Nanobody design against a Salmonella type 1 fimbrial protein

The target is a type 1 fimbrial protein from Salmonella enterica, and the binder is a nanobody of 121 residues. Both chains are numbered sequentially, so nanobody positions do not follow an antibody numbering scheme.

Target sequence: MMKKFVAGKGAAGLILAGLMVSSGAMAAAGDVVTGGSGTVKINVPLVTSTCTVTVPTEVNFGPINKNDLKPGDYLYKDFDITFSHCAGKTVQMATIDSAGGGRTNPDVLGNFNFPSDVSDSIKYFIQVNNPGGEITGGEVFFAGKTFNMSGQKPLIITPGDDDYKLSSTVTIRVTSREGLENVDSLSGSFTYNITYM

Starting nanobody: QVQLVESGGGSVQAGGSLRLSCAASGVTFSIYEMGWFRQAPGKQREFVAAINLKLGRKYYADSVKGRFTITRDNAKNTMYLQMDSLKPEDTAVYYCNAALDYGGFDFRNYWGQGTQVTVSS

The site is a stretch of the target's strands bearing Y74, Y76, D78, F125 and R173. Around it lie a short helix at S119 to S121 and loops that supply L109, N129 to P131, and V140 to G144. Every structure and outcome here is computed, and none has been confirmed by experiment. Each mutant is built on and compared with the incumbent, the best design so far, which at first is the starting nanobody. Edits always refer to the binder.

Introduced into the incumbent, Y32W/R57Y/F105N produces a large loss in predicted binding. In the starting design, CDR1's Y32 rests against target Y74, F125 and F142, and CDR2's R57 forms a salt bridge with target D78. CDR3's F105 lies among target L109, S121, I122, K123, R173 and T175. The mutant cannot be placed reliably on the target, and the blame cannot be divided among its three edits.

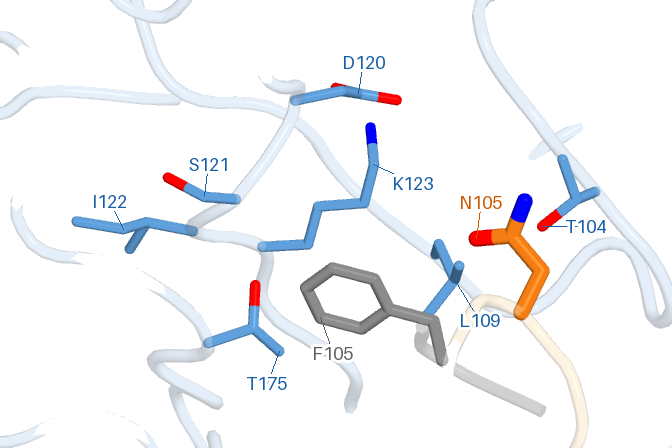
F105N laid onto the incumbent's pose near target L109, K123 and T175, with the old side chain gray, the new one orange and target residues blue. Each close-up shows one of several predicted models, with close polar atoms joined by dashes; some don't hold up in repeat predictions, and the text doesn't count them.

Y32N appears highly detrimental to predicted binding. This edit alone leaves the complex without a dependable pose. Asparagine is shorter and more polar than tyrosine, and probably cannot replace the ring's contact with the target's aromatic cluster of Y74, F125 and F142.

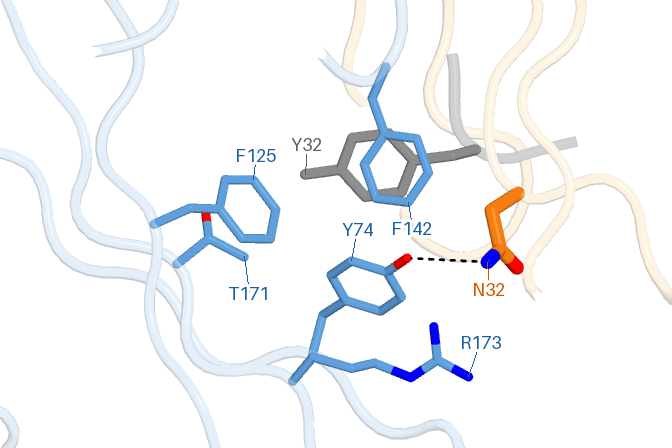
Y32N beside target Y74, F125 and F142.

L55V underperforms the incumbent in the prediction. In CDR2, valine still touches target Y76 as leucine does, and framework F47 gains contact with target A143, so the contacts do not explain the loss. The shorter, beta-branched side chain may simply fit the ring less well.

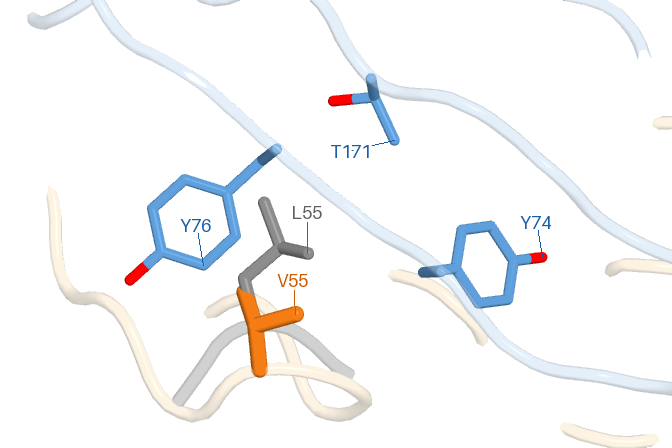
L55V with target Y74, Y76 and T171.

The predicted binding call for D101Y is a large loss. In CDR3, D101 hydrogen-bonds to target Y74 and forms a salt bridge with target R173. Tyrosine lies against R173 and hydrogen-bonds to it, but gives up both the charge pairing and the bond to Y74. Binder N109 also loses its bond to the backbone of target F141. A neutral ring seems a poor substitute for a compact carboxylate that serves two partners.

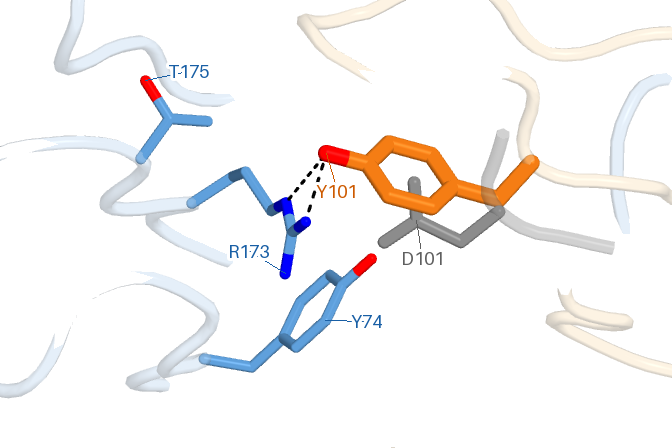
D101Y with target Y74, R173 and T175.

The F105L mutant is expected to bind much less avidly than the incumbent. Leucine keeps contact with target L109, K123, R173 and T175 but no longer reaches S121 and I122. Elsewhere, binder N109 loses its backbone bond and binder D62 comes near the like-charged target E134. Hydrophobicity alone appears insufficient at 105, where the broad phenyl ring probably fills the pocket better.

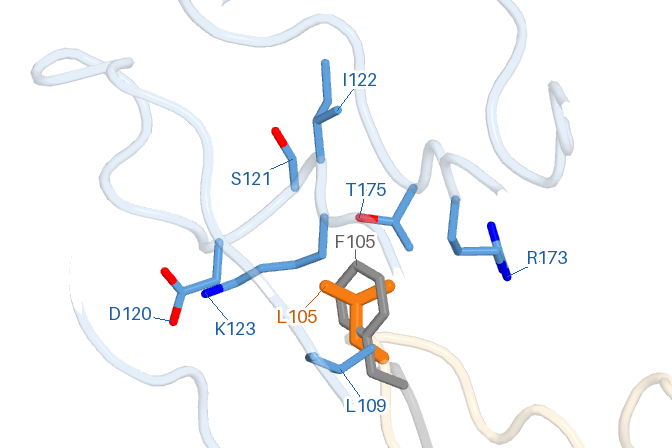
F105L among target L109, S121, I122, K123 and R173.

Y59S produces essentially no net change in predicted binding, and the incumbent stays. The CDR2 tyrosine lies against target N129 and N130, whereas serine only grazes N130. Other shifts may offset this, including a new hydrogen bond from binder R57 to target N129. The ring at 59 seems to be dispensable.

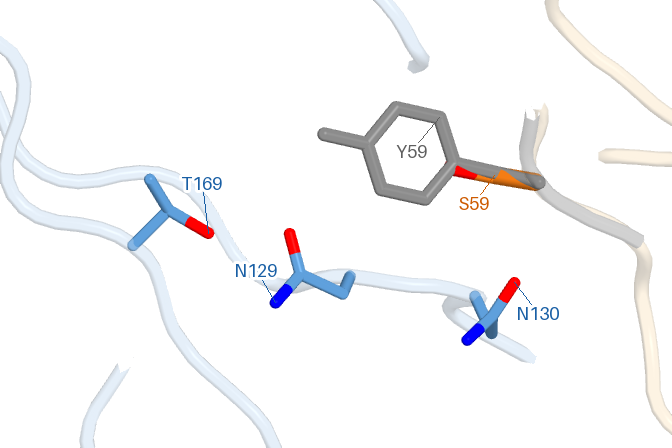
Y59S with target N129, N130 and T169.

E33V/L55E/N109Q appears highly detrimental to predicted binding, and no trustworthy pose emerges. In the incumbent, E33 only brushes the target, L55 touches target Y76, and N109 bonds to the backbone of target F141. Putting a charge in place of the leucine could be costly, but none of the edits is isolated here.

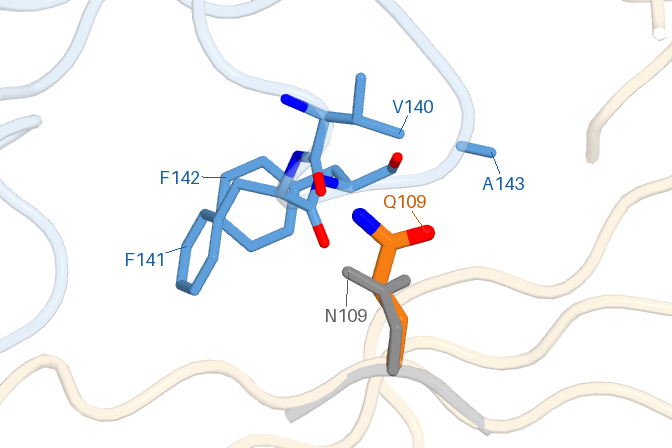
N109Q laid onto the incumbent's pose near target V140, F141 and F142.

G104D/F107W/N109Q outperforms the incumbent in the prediction and replaces it. All three edits are in CDR3. F107 touches target Y74, F141 and F142, while W107 hydrogen-bonds to Y74 and lies against Y74, L109, F125, F141 and R173. The larger indole, with its NH donor, plausibly suits this mixed aromatic and polar surface. D104 makes only a glancing contact with target T175, where glycine had no steady partner, and Q109 touches target F142 but drops the backbone bond to F141. Tryptophan is the most visible change, though the gain belongs to the set.

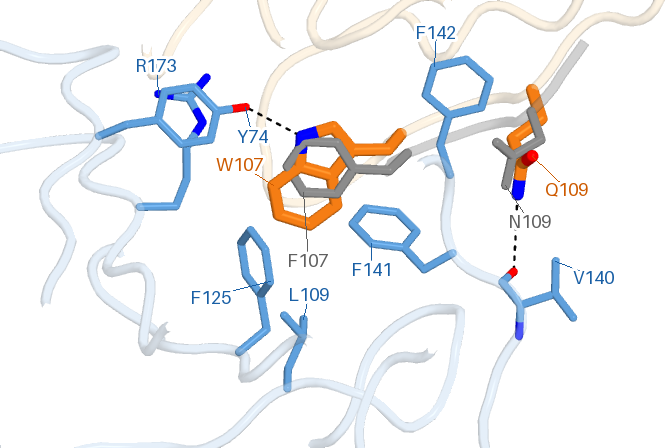
F107W and N109Q with target Y74, L109, F125, F141, F142 and R173.

The predicted binding call for Y59Q is a gain, and the edit is carried forward. Glutamine keeps tyrosine's contact with target N129 and N130, and adds hydrogen bonds to N129 and to the backbone of N130. A flexible amide likely suits this polar loop, offering bonds that the ring does not make and reach that serine lacks.

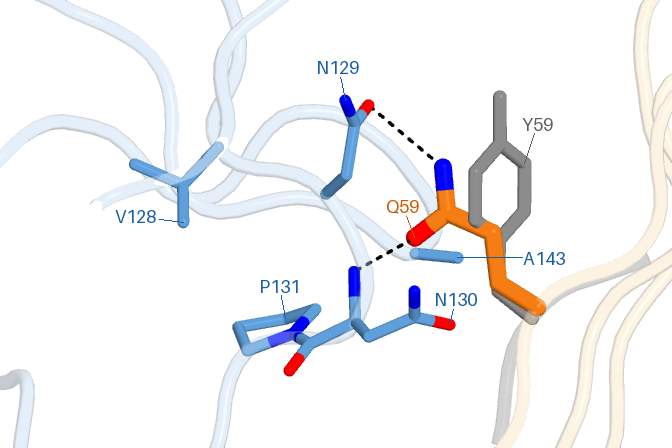
Y59Q with target N129, N130 and P131.

The R57I/G103A/R108F mutant should bind far less avidly than the incumbent, as the prediction finds no settled pose. Binder R57 by now touches target Y76, pairs with D78 and hydrogen-bonds to T169, and isoleucine can make neither polar interaction. Binder G103 and R108 have little or no target contact, but changing them could disturb the shape of CDR3, so the cause remains open.

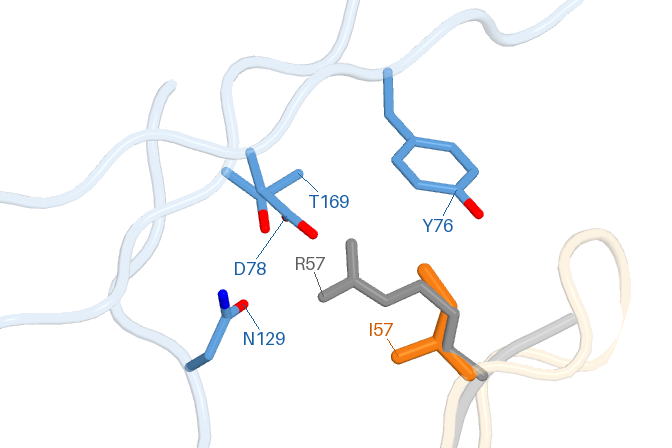
R57I laid onto the incumbent's pose near target Y76, D78 and T169.

Introduced into the incumbent, Y32W/R57Q/R108M produces a large loss in predicted binding, again without a reliable pose. Glutamine at 57 can hydrogen-bond but has no charge to pair with target D78. Tryptophan at 32 adds bulk against target Y74 and F142, while binder R108 has no steady contact to lose. The first two edits are natural suspects, though neither is tested alone.

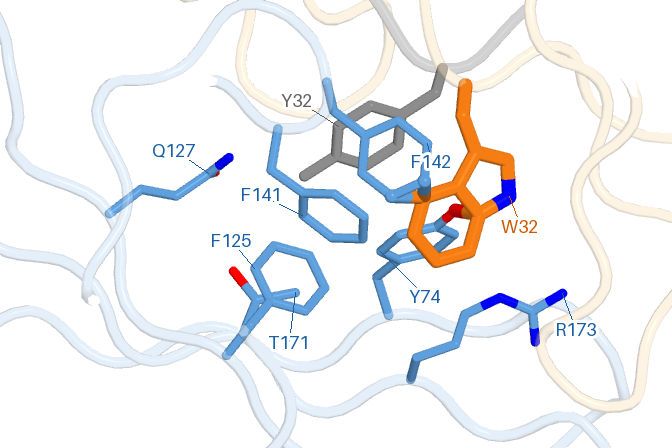
Y32W with target Y74, F125, F141 and F142.

D101I appears highly detrimental to predicted binding. Isoleucine makes only faint contact with target Y74, and both the hydrogen bond to it and the salt bridge with target R173 disappear. Binder E33 and Q59 also lose bonds to the target backbone. As with tyrosine, removing the carboxylate seems to unsettle more than its own neighborhood.

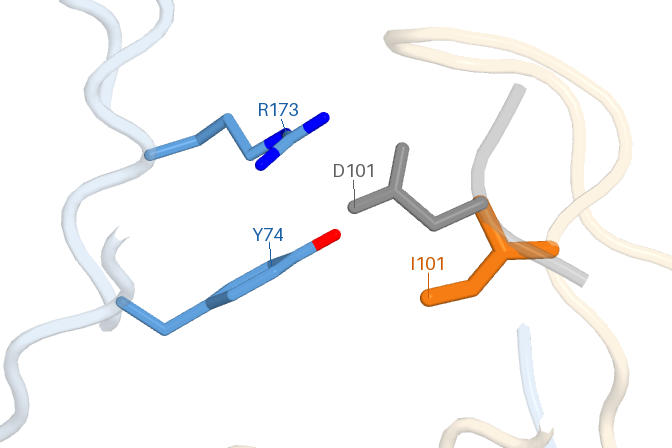
D101I with target Y74 and R173.

A99I outperforms the incumbent in the prediction and takes its place. At the base of CDR3, alanine reaches only target F142, whereas isoleucine reaches both F141 and F142. Binder Y32 regains contact with target F125, and framework F37 shifts from target A143 to V140 and G144, although binder Q59 and Q109 each shed a contact. The larger aliphatic side chain probably fills spare room beside the two rings.

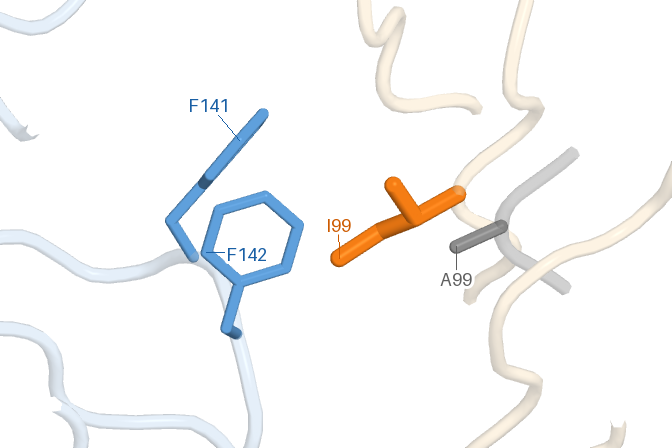
A99I with target F141 and F142.

The predicted binding call for Y32W/D101E/Q109A is a large loss. W32 keeps tyrosine's three aromatic partners, and E101 keeps the bond to target Y74 and the salt bridge with R173. The clearest difference is at binder 109, where glutamine now bonds to the backbone of target V140 and touches F141, and alanine does neither. Binder F37 and I99 also lose their hold on V140 and F141, respectively. A looser grip on this loop may explain the result, but strain from the two larger side chains cannot be excluded.

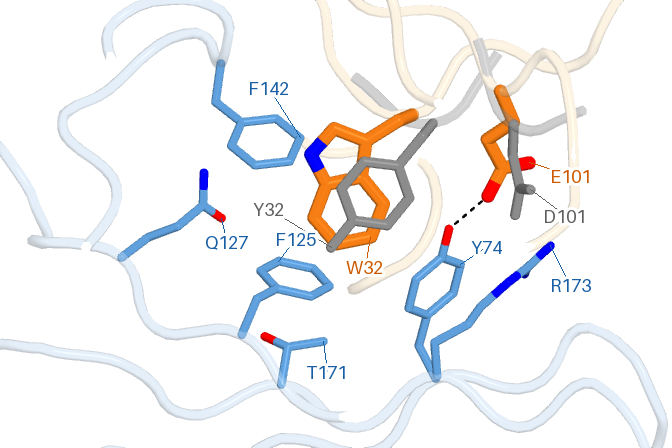
Y32W and D101E with target Y74, F125, F142 and R173.

The D101H mutant is expected to bind much less avidly than the incumbent, and it yields no credible pose. Histidine is polar but offers no negative charge to target R173. Three different single replacements have now fared badly, which points to the aspartate's charge and compact fit as the features that matter.

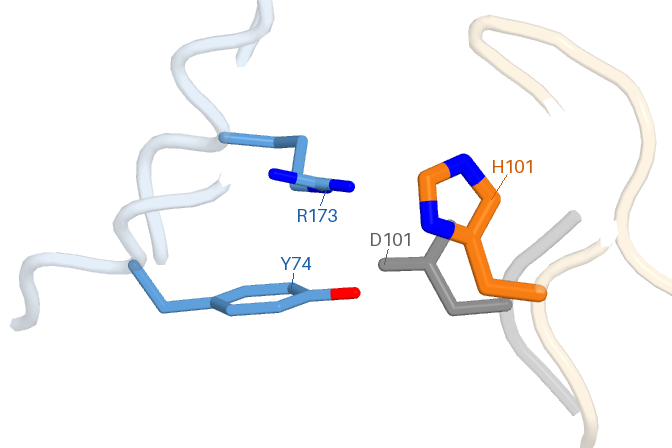
D101H laid onto the incumbent's pose near target Y74 and R173.

Introduced into the incumbent, E33K/L55V/F105T produces a large loss in predicted binding, with the pose left uncertain. Lysine reverses the charge of binder E33, which now bonds to the backbone of target A143. Valine shortens a side chain touching target Y74 and Y76, and has already been unfavorable alone. Threonine removes the ring from the pocket by target L109 and K123. Any of the three could contribute.

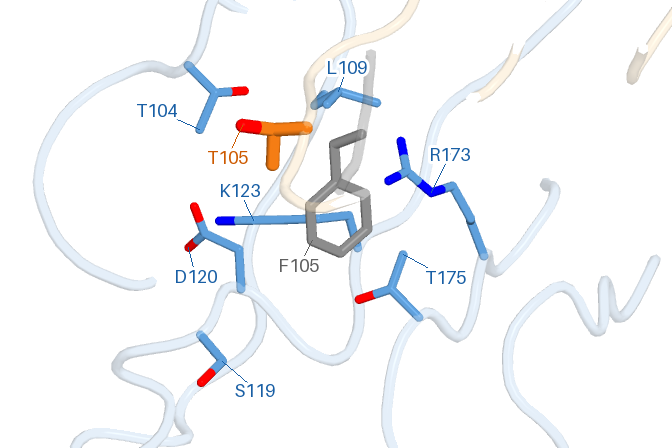
F105T with target L109, D120, K123 and R173.

Y32F/R57F/F105H appears highly detrimental to predicted binding, and the complex has no well-defined arrangement. The set removes a hydroxyl at 32, removes the charge facing target D78, and puts a smaller, more polar ring at 105. Rings at all three positions are not enough, though the separate costs are unknown.

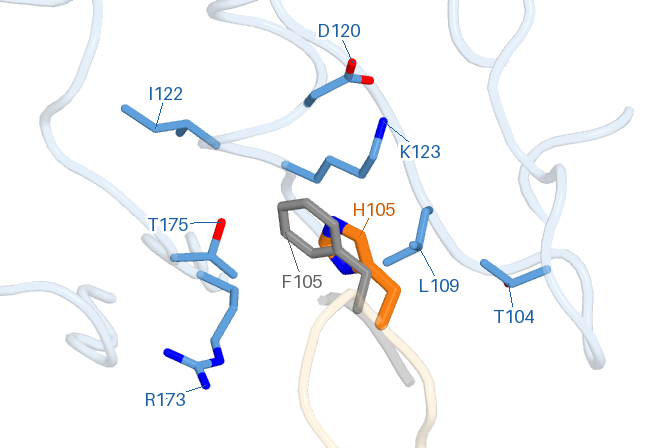
F105H laid onto the incumbent's pose near target L109, I122, K123 and R173.

Y32M/D104N/F105Q falls far short of the incumbent in the prediction. M32 keeps target Y74 and F142 but loses F125, and N104 loses the aspartate's slight touch on target T175. Q105 bonds to the backbone of target D120 and touches T104, L109 and K123, but leaves S121, I122, R173 and T175. Binder D101 and W107 both lose their hydrogen bonds to target Y74, suggesting that the set disturbs the center of the interface.

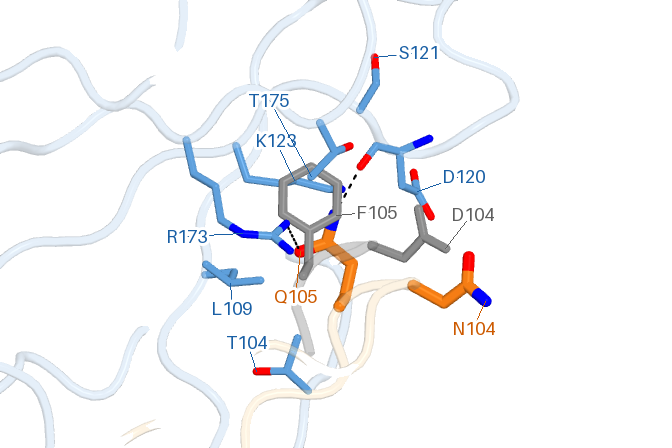
F105Q and D104N with target T104, L109, D120, K123 and T175.

The best design overall carries Y59Q/A99I/G104D/F107W/N109Q. It is predicted to bind far better than the starting nanobody, and its interface is modelled with confidence.

Final nanobody: QVQLVESGGGSVQAGGSLRLSCAASGVTFSIYEMGWFRQAPGKQREFVAAINLKLGRKQYADSVKGRFTITRDNAKNTMYLQMDSLKPEDTAVYYCNAILDYGDFDWRQYWGQGTQVTVSS

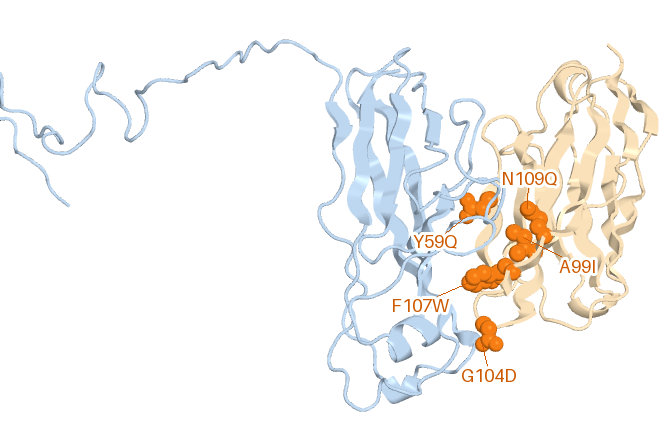
The final complex, with the target pale blue, the binder pale orange and side chains that differ from the start as orange spheres.

The predictions favor a binder that covers the target's aromatic patch at Y74, F125, F141 and F142 while pairing with the charges beside it. The strongest evidence, from single edits, supports aspartate at binder 101 for target Y74 and R173, phenylalanine at 105 for the pocket between target L109 and the helix, and tyrosine at 32 against the aromatic cluster. Single edits also favor isoleucine over alanine at 99, leucine over valine at 55, and glutamine at 59 to hydrogen-bond with target N129 and N130.

Tryptophan at binder 107, glutamine at 109 and aspartate at 104 are favored as a set, with tryptophan making the broadest contact. Arginine at 57, opposite target D78, is worth keeping, although it is only ever replaced alongside other edits. The predictions argue against removing the negative charge at 101, shrinking the rings at 32 and 105, or changing several established contacts at once. They favor filling spare hydrophobic space and adding hydrogen bonds around those anchors.